# Tuning a nanobody against an MmcQ/YjbR family protein

The starting design was a nanobody (VHH) that sat across the strands and loops of an MmcQ/YjbR family DNA-binding protein from Phyllobacteriaceae.

Target sequence: MMTEEDFRALALSMPQTVEDSHFDVADFRVGGHIFATFRTQDGRAVVKLSPEEQILFREQAEALFTPVPGSWGEKGWTMIALEKIEPDLLRQAMHLAWRSVAPRALL

Starting nanobody: QVQLQESGGGLVQPGGSLRLSCAASGSTGIIFAMGWYRQAPGKQREPVAISYILFPDAYAEPVKGRFTISRDNAQNKVYLQMNSLKPEDTAVYYCWLLIMDDGRESWGQGTQVTVSS

Predicted complex (target, then binder):
């Protein structure tokens, strides 16, 4: 079981990641690009996976990974069930999200 | 550059309605969030309603049930329907957006809403 604070700490552990917030939505960025977000009001945690990665994670644990409703979910933005997910699995998803937008010099 | 143009403010009696509009022009890219903040005299600017691409619309507690945000992604416009207006809603209302790809915020010049007898 992971909390909002655990999600935030994990996102910020990625190299050169910064957090910003607007209203009750936090976003986590590297090189200006958002790869993860969290909204406190409804507890929705979202990471940026590719459509292919989203499929693979859902095959492993469908209850933990739900596409965001609509076209953004089809593009790979995926809701994470923080209360159910294990730390190692979240770290894997978060790292892939960070890598998808990280500047090449950091890879 | 992104430019934001608000319209629709004015003077209205308590219980009345106004509809604010905001158009974004210029090179916006993908807009992660777009919405409205307000600032009353002597107070800090506060969020009112925000439309996000990844989350349901968000509303400040004092306006829930009275204000409705809507977004026209094709025209890069956002609207705020304000019903059942109260004197406490008197403020300058600012259009705001956040660009996904580079994290830039943009603000409009503001439009005055005055709710008075």
């Amino acid at each position: 079981m992971m909390t909002e604070e655990d999600f935030r700490a994990l996102a910020l552990s990625m190299p050169q990641t910064v957090e910003d917030s607007h209203f009750d939505v936090a976003d986590f960025r590297v090189g200006g690009h958002i790869f993860a977000t969290f909204r406190t009001q409804d507890g929705r945690a979202v990471v940026k996976l590719s459509p292919e990665e989203q499929i693979l994670f859902r095959e492993q644990a469908e209850a933990l990974f739900t596409p965001v409703p609509g076209s953004w979910g089809e593009k790979g933005w995926t809701m994470i069930a923080l209360e159910k997910i294990e730390p190692d699995l979240l770290r894997q998803a978060m790292h892939l999200a960070w890598r998808s937008v990280a500047p090449r010099a950091l890879l | 550059q992104v430019q934001l143009q608000e319209s629709g403010g004015g003077l209205v009696q308590p219980g009345g309605s106004l509809r604010l509009s905001c158009a974004a022009s210029g090179s916006t890219g993908i807009i992660f969030a777009m919405g409205w903040y307000r600032q009353a005299p002597g107070k800090q600017r506060e969020p009112v309603a925000i439309s996000y691409i990844l989350f349901p619309d968000a509303y400040a507690e004092p306006v829930k049930g009275r204000f409705t945000i809507s977004r026209d992604n094709a025209q890069n416009k956002v609207y705020l329907q304000m019903n059942s207006l109260k004197p406490e809603d008197t403020a300058v209302y600012y259009c705001w957006l956040l660009i996904m790809d580079d994290g830039r915020e943009s603000w409009g010049q503001g439009t005055q809403v005055t709710v008075s007898s």

Residues are numbered sequentially along each chain, not by an antibody scheme. Every structure and verdict here came from computation rather than measurement.

The nanobody's CDR2 loop lay in the middle of the site. Its F55 rested among target residues V25, T37, F38, R39, R44 and V46, and its Y52 hydrogen-bonded to the backbone of target H22. From CDR1, F32 lay against target I34 and T37. Binder residues I30, I53, L54 and M100 gathered around the target's W72, while binder P47, I50 and A58 met the target's F23. CDR3 also touched target H22 and made hydrogen bonds from its backbone to target R29 and H33.

Each round applied a swap or a pair of swaps to the best design so far. All swaps were in the binder.

1. For the I53E variant, predicted binding deteriorated, and the starting design stayed. Isoleucine had rested against the target's W72, but with glutamate the nanobody could not be placed with confidence. That left no new contacts to inspect, though a charged carboxylate is plausibly a poor partner for a tryptophan ring.

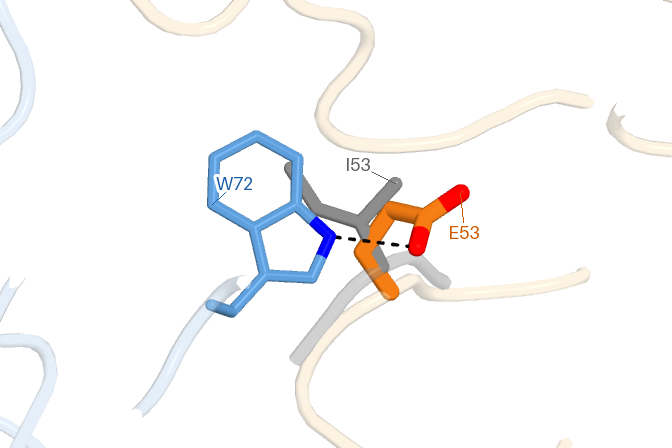
I53E beside target W72, with the old side chain in gray, the new one in orange and the target in blue. Dashes in these pictures mark polar contacts in a single prediction; the text follows the consensus of the predictions, so the two can differ.

2. The I30M/D102N variant's computed affinity seemed lower than that of the starting design, so it was dropped. Binder I30 had leaned on target W72, and D102 had only grazed target R29 and G32. Again no reliable pose emerged. The reshaped hydrophobic side chain, the lost negative charge or both could have been responsible.

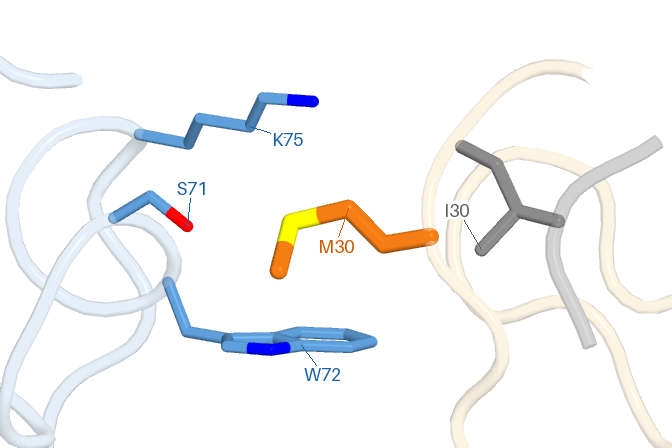
I30M with target residues S71, W72 and K75.

3. As I read the prediction, G103P was a large gain for binding, and it became the best design so far. Glycine's backbone had hydrogen-bonded to target R29, whereas proline nestled against R29 and G32. The backbones of binder I99 and M100 took up bonding to R29, and M100 also paired with the backbone of target I34. In exchange, M100 left target W72, and binder D101 lost its backbone bond to target H33. Proline is far less flexible than glycine, so it may have held CDR3 in a shape that suited this stretch of the target.

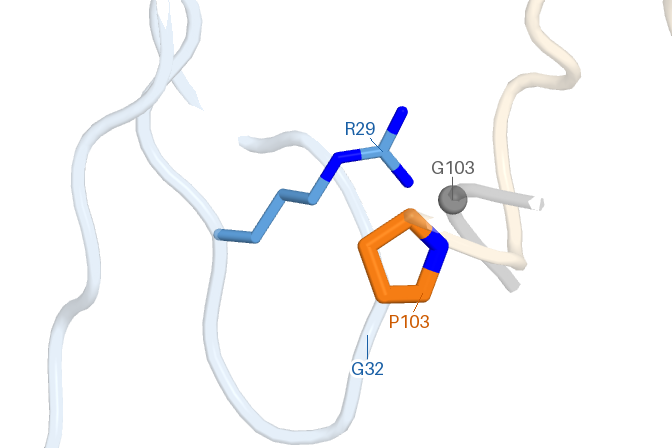
G103P with target residues R29 and G32.

4. With F55H present, the binder's modelled hold tightened, and the swap was carried forward alongside G103P. Histidine kept phenylalanine's contacts with target V25, T37, R39 and R44, gave up F38 and V46, and added a hydrogen bond to T37. Next door, binder P56 traded its backbone bond to target R39 for packing against it. A smaller, polar ring probably suited a site lined partly by threonine and arginine.

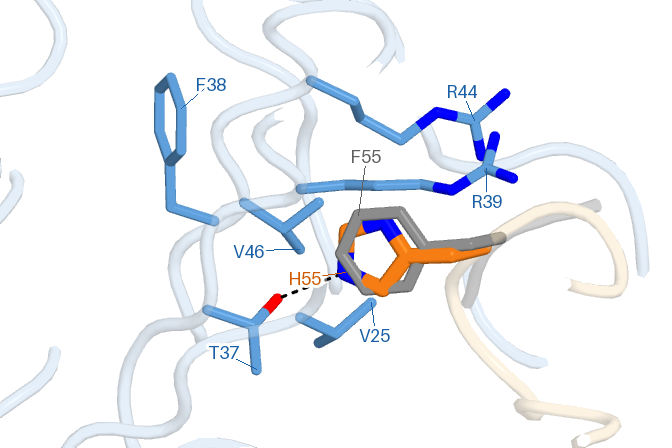
F55H among target residues V25, T37, F38, R39, R44 and V46.

5. For Y52R, binding was predicted to weaken, and the swap was set aside. Arginine still touched target V25 and formed a salt bridge with target D24, but it lost tyrosine's hydrogen bond to the backbone of target H22. It also brought a positive charge near the target's R39. Those costs apparently outweighed the salt bridge.

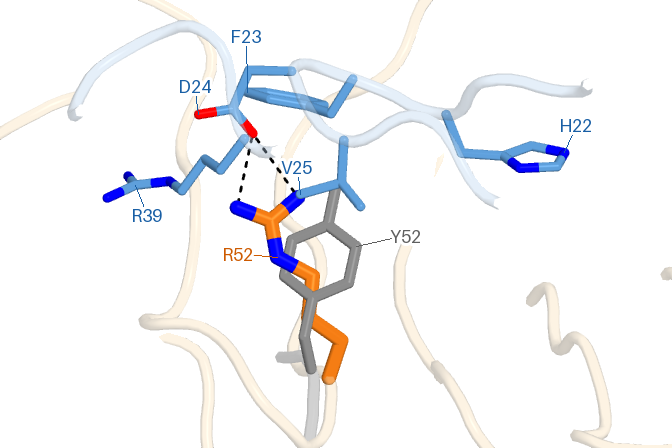
Y52R with target residues H22, F23, D24, V25 and R39.

6. The I53V variant's expected affinity looked about the same as that of the best design so far, so isoleucine stayed. Valine met target W72 as isoleucine had, and binder M100 regained its contact with that ring. Taken with round 1, this suggested that hydrophobic character mattered more at position 53 than exact size.

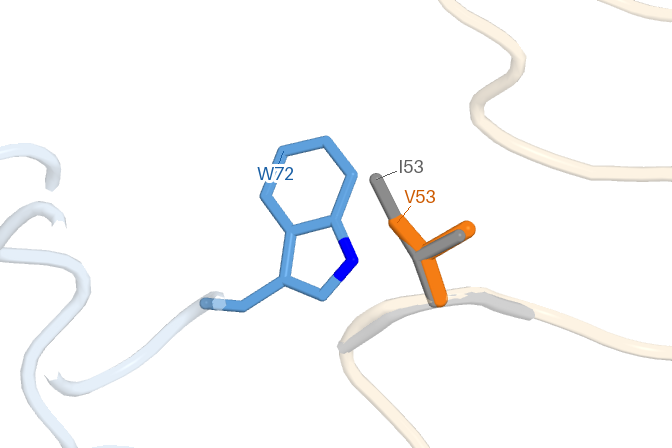
I53V beside target W72.

7. To my eye, D57E was a non-event for predicted binding, and it was not kept. Both residues hydrogen-bonded to target R39 through their backbone. Lengthening the side chain while keeping its charge presumably made little difference to a main-chain contact.

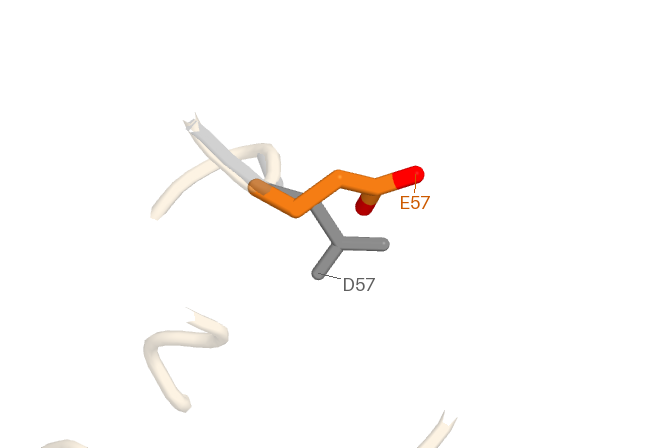
D57E, with no target residue near enough to be drawn.

8. Once Y52H was in place, the computed grip loosened sharply, and tyrosine stayed. Histidine kept the contact with target V25 but lost the bond to the backbone of target H22, probably because it lacked the reach of tyrosine's hydroxyl. Binder M100 also lost its packing and backbone pairing with target I34, though it picked up target W72. Both replacements for Y52 had given up the H22 bond, which pointed to that bond as valuable.

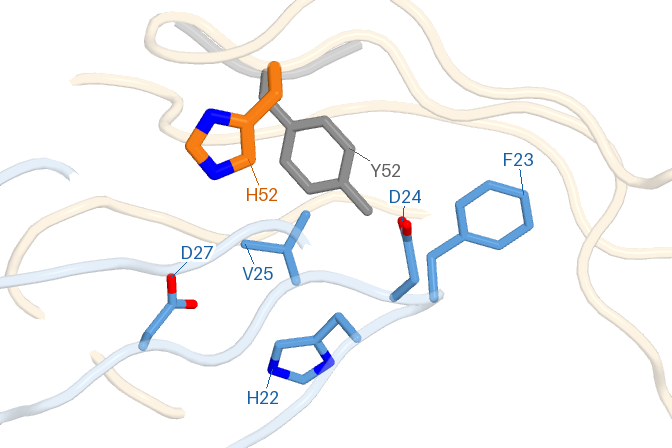
Y52H with target residues H22, F23, D24, V25 and D27.

9. For the F32R variant, modelled binding deteriorated greatly, and the swap was discarded. Phenylalanine had covered target V25, I34 and T37. Arginine kept I34, hydrogen-bonded to T37 and made a salt bridge with target D27. Meanwhile, binder I99 lost its backbone bond to target R29, and binder M100 came away from target I34. The new polar contacts seemed a poor trade for an aromatic ring on a largely hydrophobic patch and a well-seated CDR3.

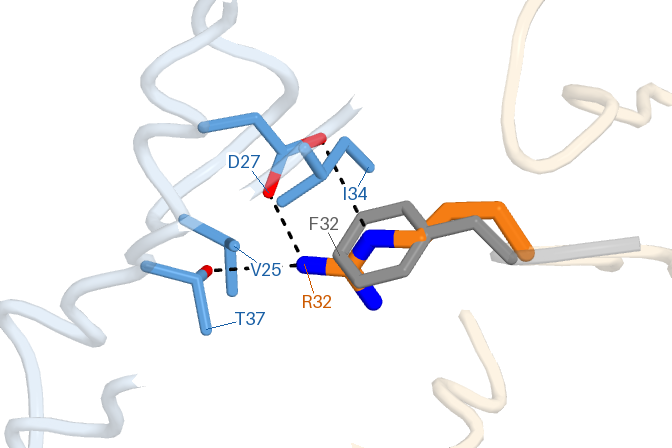
F32R with target residues V25, D27, I34 and T37.

10. The P56W variant's predicted affinity came out far lower than that of the best design so far, so proline stayed. Proline had rested against target R39, while tryptophan engaged that residue through a backbone hydrogen bond. So modest a change in contacts did not explain the size of the drop, although the bulky ring may have been hard to accommodate.

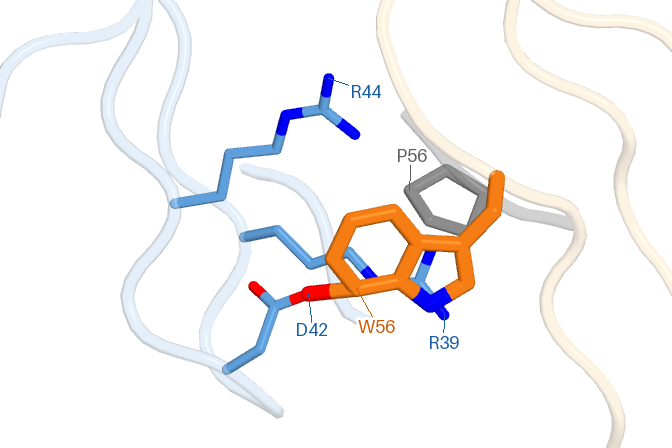
P56W with target residues R39, D42 and R44.

11. The way I see it, F32R/D57V was a large loss for computed binding, and neither swap was kept. Valine preserved the backbone bond from position 57 to target R39. Arginine again reached target D27 and T37, and binder M100 again lost its packing and backbone pairing with target I34. Since F32R alone had done similar damage, it was the likelier cause.

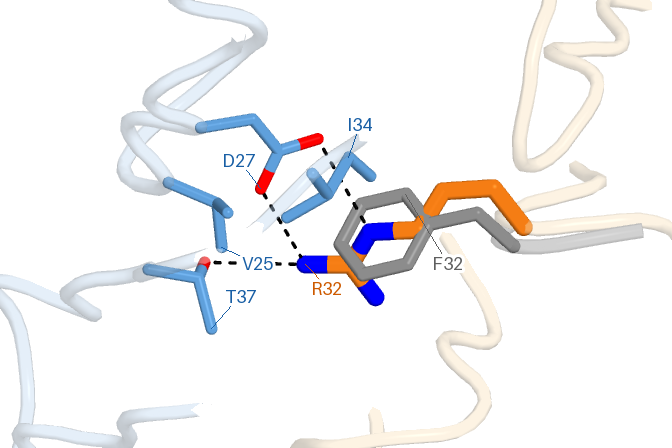
F32R from the F32R/D57V pair, with target residues V25, D27, I34 and T37.

12. With I99L/M100V present, the predicted hold tightened, and both swaps joined the best design so far. The backbone bonds to target R29 and I34 survived, although valine gave up methionine's packing against target I34 and W77. Elsewhere, binder F32 shifted from target V25 to D27, binder A60 met target F23, and binder E105 hydrogen-bonded to target H22. Binder L54 and L98 lost touch with target W72 and H22, respectively. The pair may have let the interface settle more comfortably, but neither swap was tested alone.

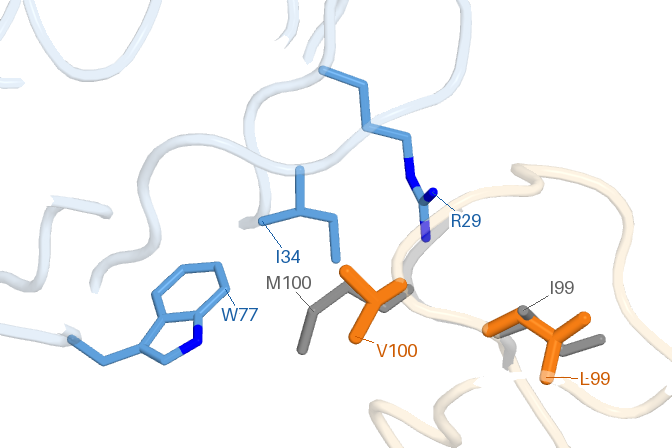
I99L/M100V with target residues R29, I34 and W77.

13. For Y59M, binding was expected to persist roughly unchanged, and tyrosine stayed. Both side chains only brushed the target's F23, so there was probably little to gain or lose at this edge of the site.

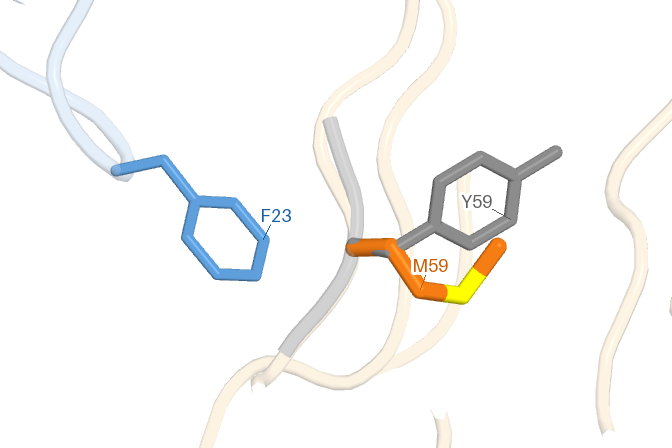
Y59M beside target F23.

14. The V100P variant's modelled affinity appeared lower than that of the best design so far, and valine stayed. Proline retained the backbone bonds to target R29 and I34. Binder L54 regained target W72, while binder F32 lost target D27. These contacts offered no clear explanation, though proline's restricted geometry may have strained this part of the loop.

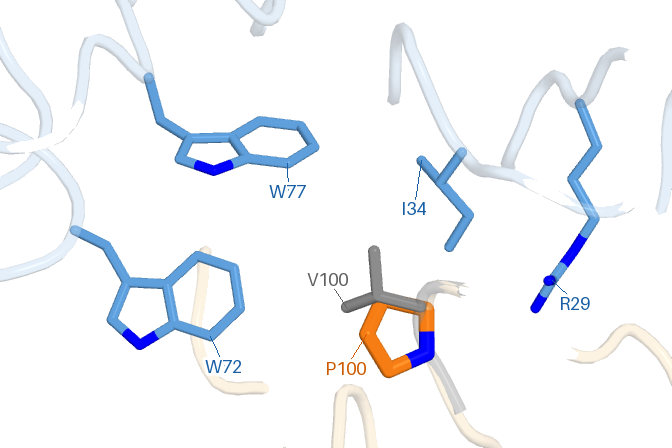
V100P with target residues R29, I34, W72 and W77.

15. By my reading, I50Y/P103W was a heavy loss for predicted binding, and the pair was dropped. Tyrosine kept isoleucine's contact with target F23, adding V25 and a hydrogen bond to D24. Tryptophan replaced proline's packing against target R29 and G32 with a backbone bond to R29, a hydrogen bond to H33 and contact with H33 and I34. However, binder I30 lost target W72, and binder F32 moved from target D27 and T37 to W72. The larger side chains may have pushed CDR1 out of place, though the blame could not be divided between them.

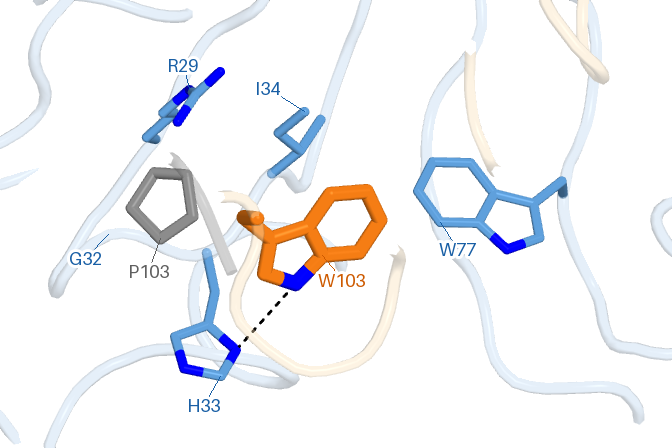
P103W with target residues R29, G32, H33, I34 and W77, with the old binder laid onto the new pose.

16. Given P56L/D101S, the computed hold stayed about level, and the pair was not adopted. Leucine exchanged proline's packing against target R39 for a backbone bond to it. Serine still touched target H33 but lost aspartate's hydrogen bond there. Unless the swaps offset each other, neither that bond nor proline at 56 was essential, which fitted bulk being the trouble with P56W.

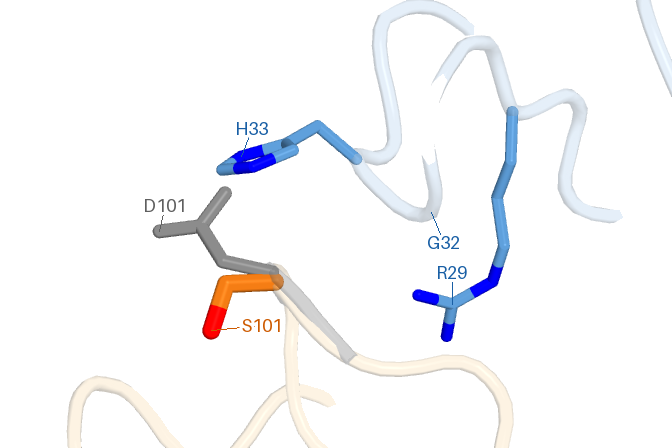
D101S with target residues R29, G32 and H33.

17. For the E105W variant, predicted binding remained much the same, so glutamate stayed. It had hydrogen-bonded to target H22 while sitting near the like charge of target D20. Tryptophan removed that repulsion, lay against both residues and hydrogen-bonded to D20. Binder F32 and Y52 gained contacts with target H22 as well, but F32 lost target D27 and binder H55 lost its packing against target T37. The gains and losses may simply have cancelled.

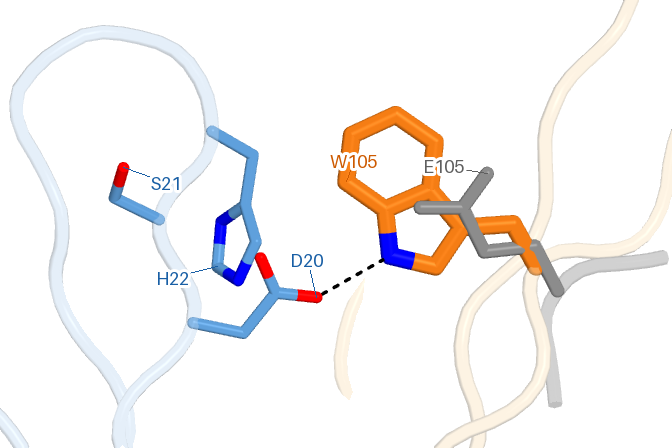
E105W with target residues D20, S21 and H22.

18. The D102Q variant's computed affinity seemed lower than that of the best design so far, and aspartate stayed. Glutamine made the same backbone bonds to target R29 and G32, so the contacts did not account for the result. A negative charge near the target's R29 may have helped, an idea also consistent with round 2, where D102N was part of the pair.

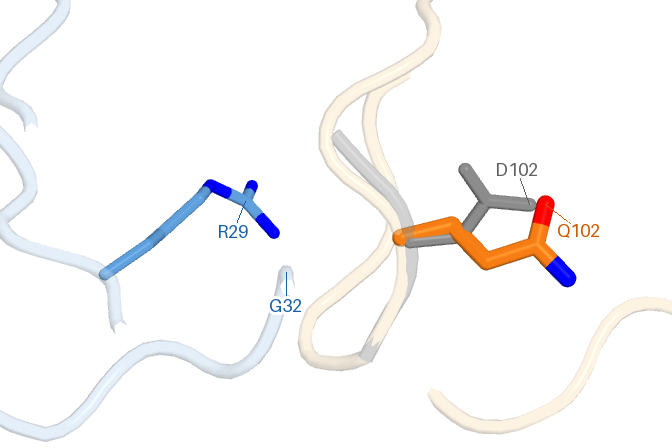
D102Q with target residues R29 and G32.

The best design overall came from round 12. It carried F55H/I99L/M100V/G103P, had a confidently modelled interface and was predicted to bind far better than the start.

Final nanobody: QVQLQESGGGLVQPGGSLRLSCAASGSTGIIFAMGWYRQAPGKQREPVAISYILHPDAYAEPVKGRFTISRDNAQNKVYLQMNSLKPEDTAVYYCWLLLVDDPRESWGQGTQVTVSS

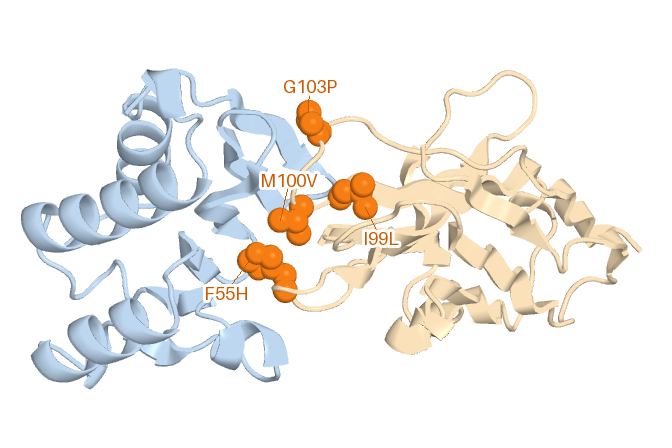
The whole final complex, with the target in pale blue, the binder in pale orange and the side chains that differ from the start as orange spheres.

For a binder to this target, the predictions favored a CDR3 whose backbone, from positions 99 to 102, bonded to target R29, G32 and I34. Proline at binder position 103 gave the clearest gain, leucine and valine at 99 and 100 helped as a pair, and aspartate was preferred at 102. In the middle of the site, they favored histidine at binder position 55 to bond with target T37, tyrosine at 52 to reach the backbone of target H22, and phenylalanine at 32 over target I34 and T37. Hydrophobic side chains at binder positions 30 and 53 covered target W72, with valine serving as well as isoleucine at 53, and binder I50 stayed against target F23. Binder positions 57, 59 and 105 tolerated the single swaps tried there.

The changes to avoid in the binder, according to the same predictions, were glutamate at 53, arginine at 32 or 52, histidine at 52, tryptophan at 56, proline at 100, glutamine at 102, and large aromatics at 50 and 103 together. New salt bridges and extra bulk did not pay when they came at the expense of the backbone hydrogen bonds or CDR1 packing already in place.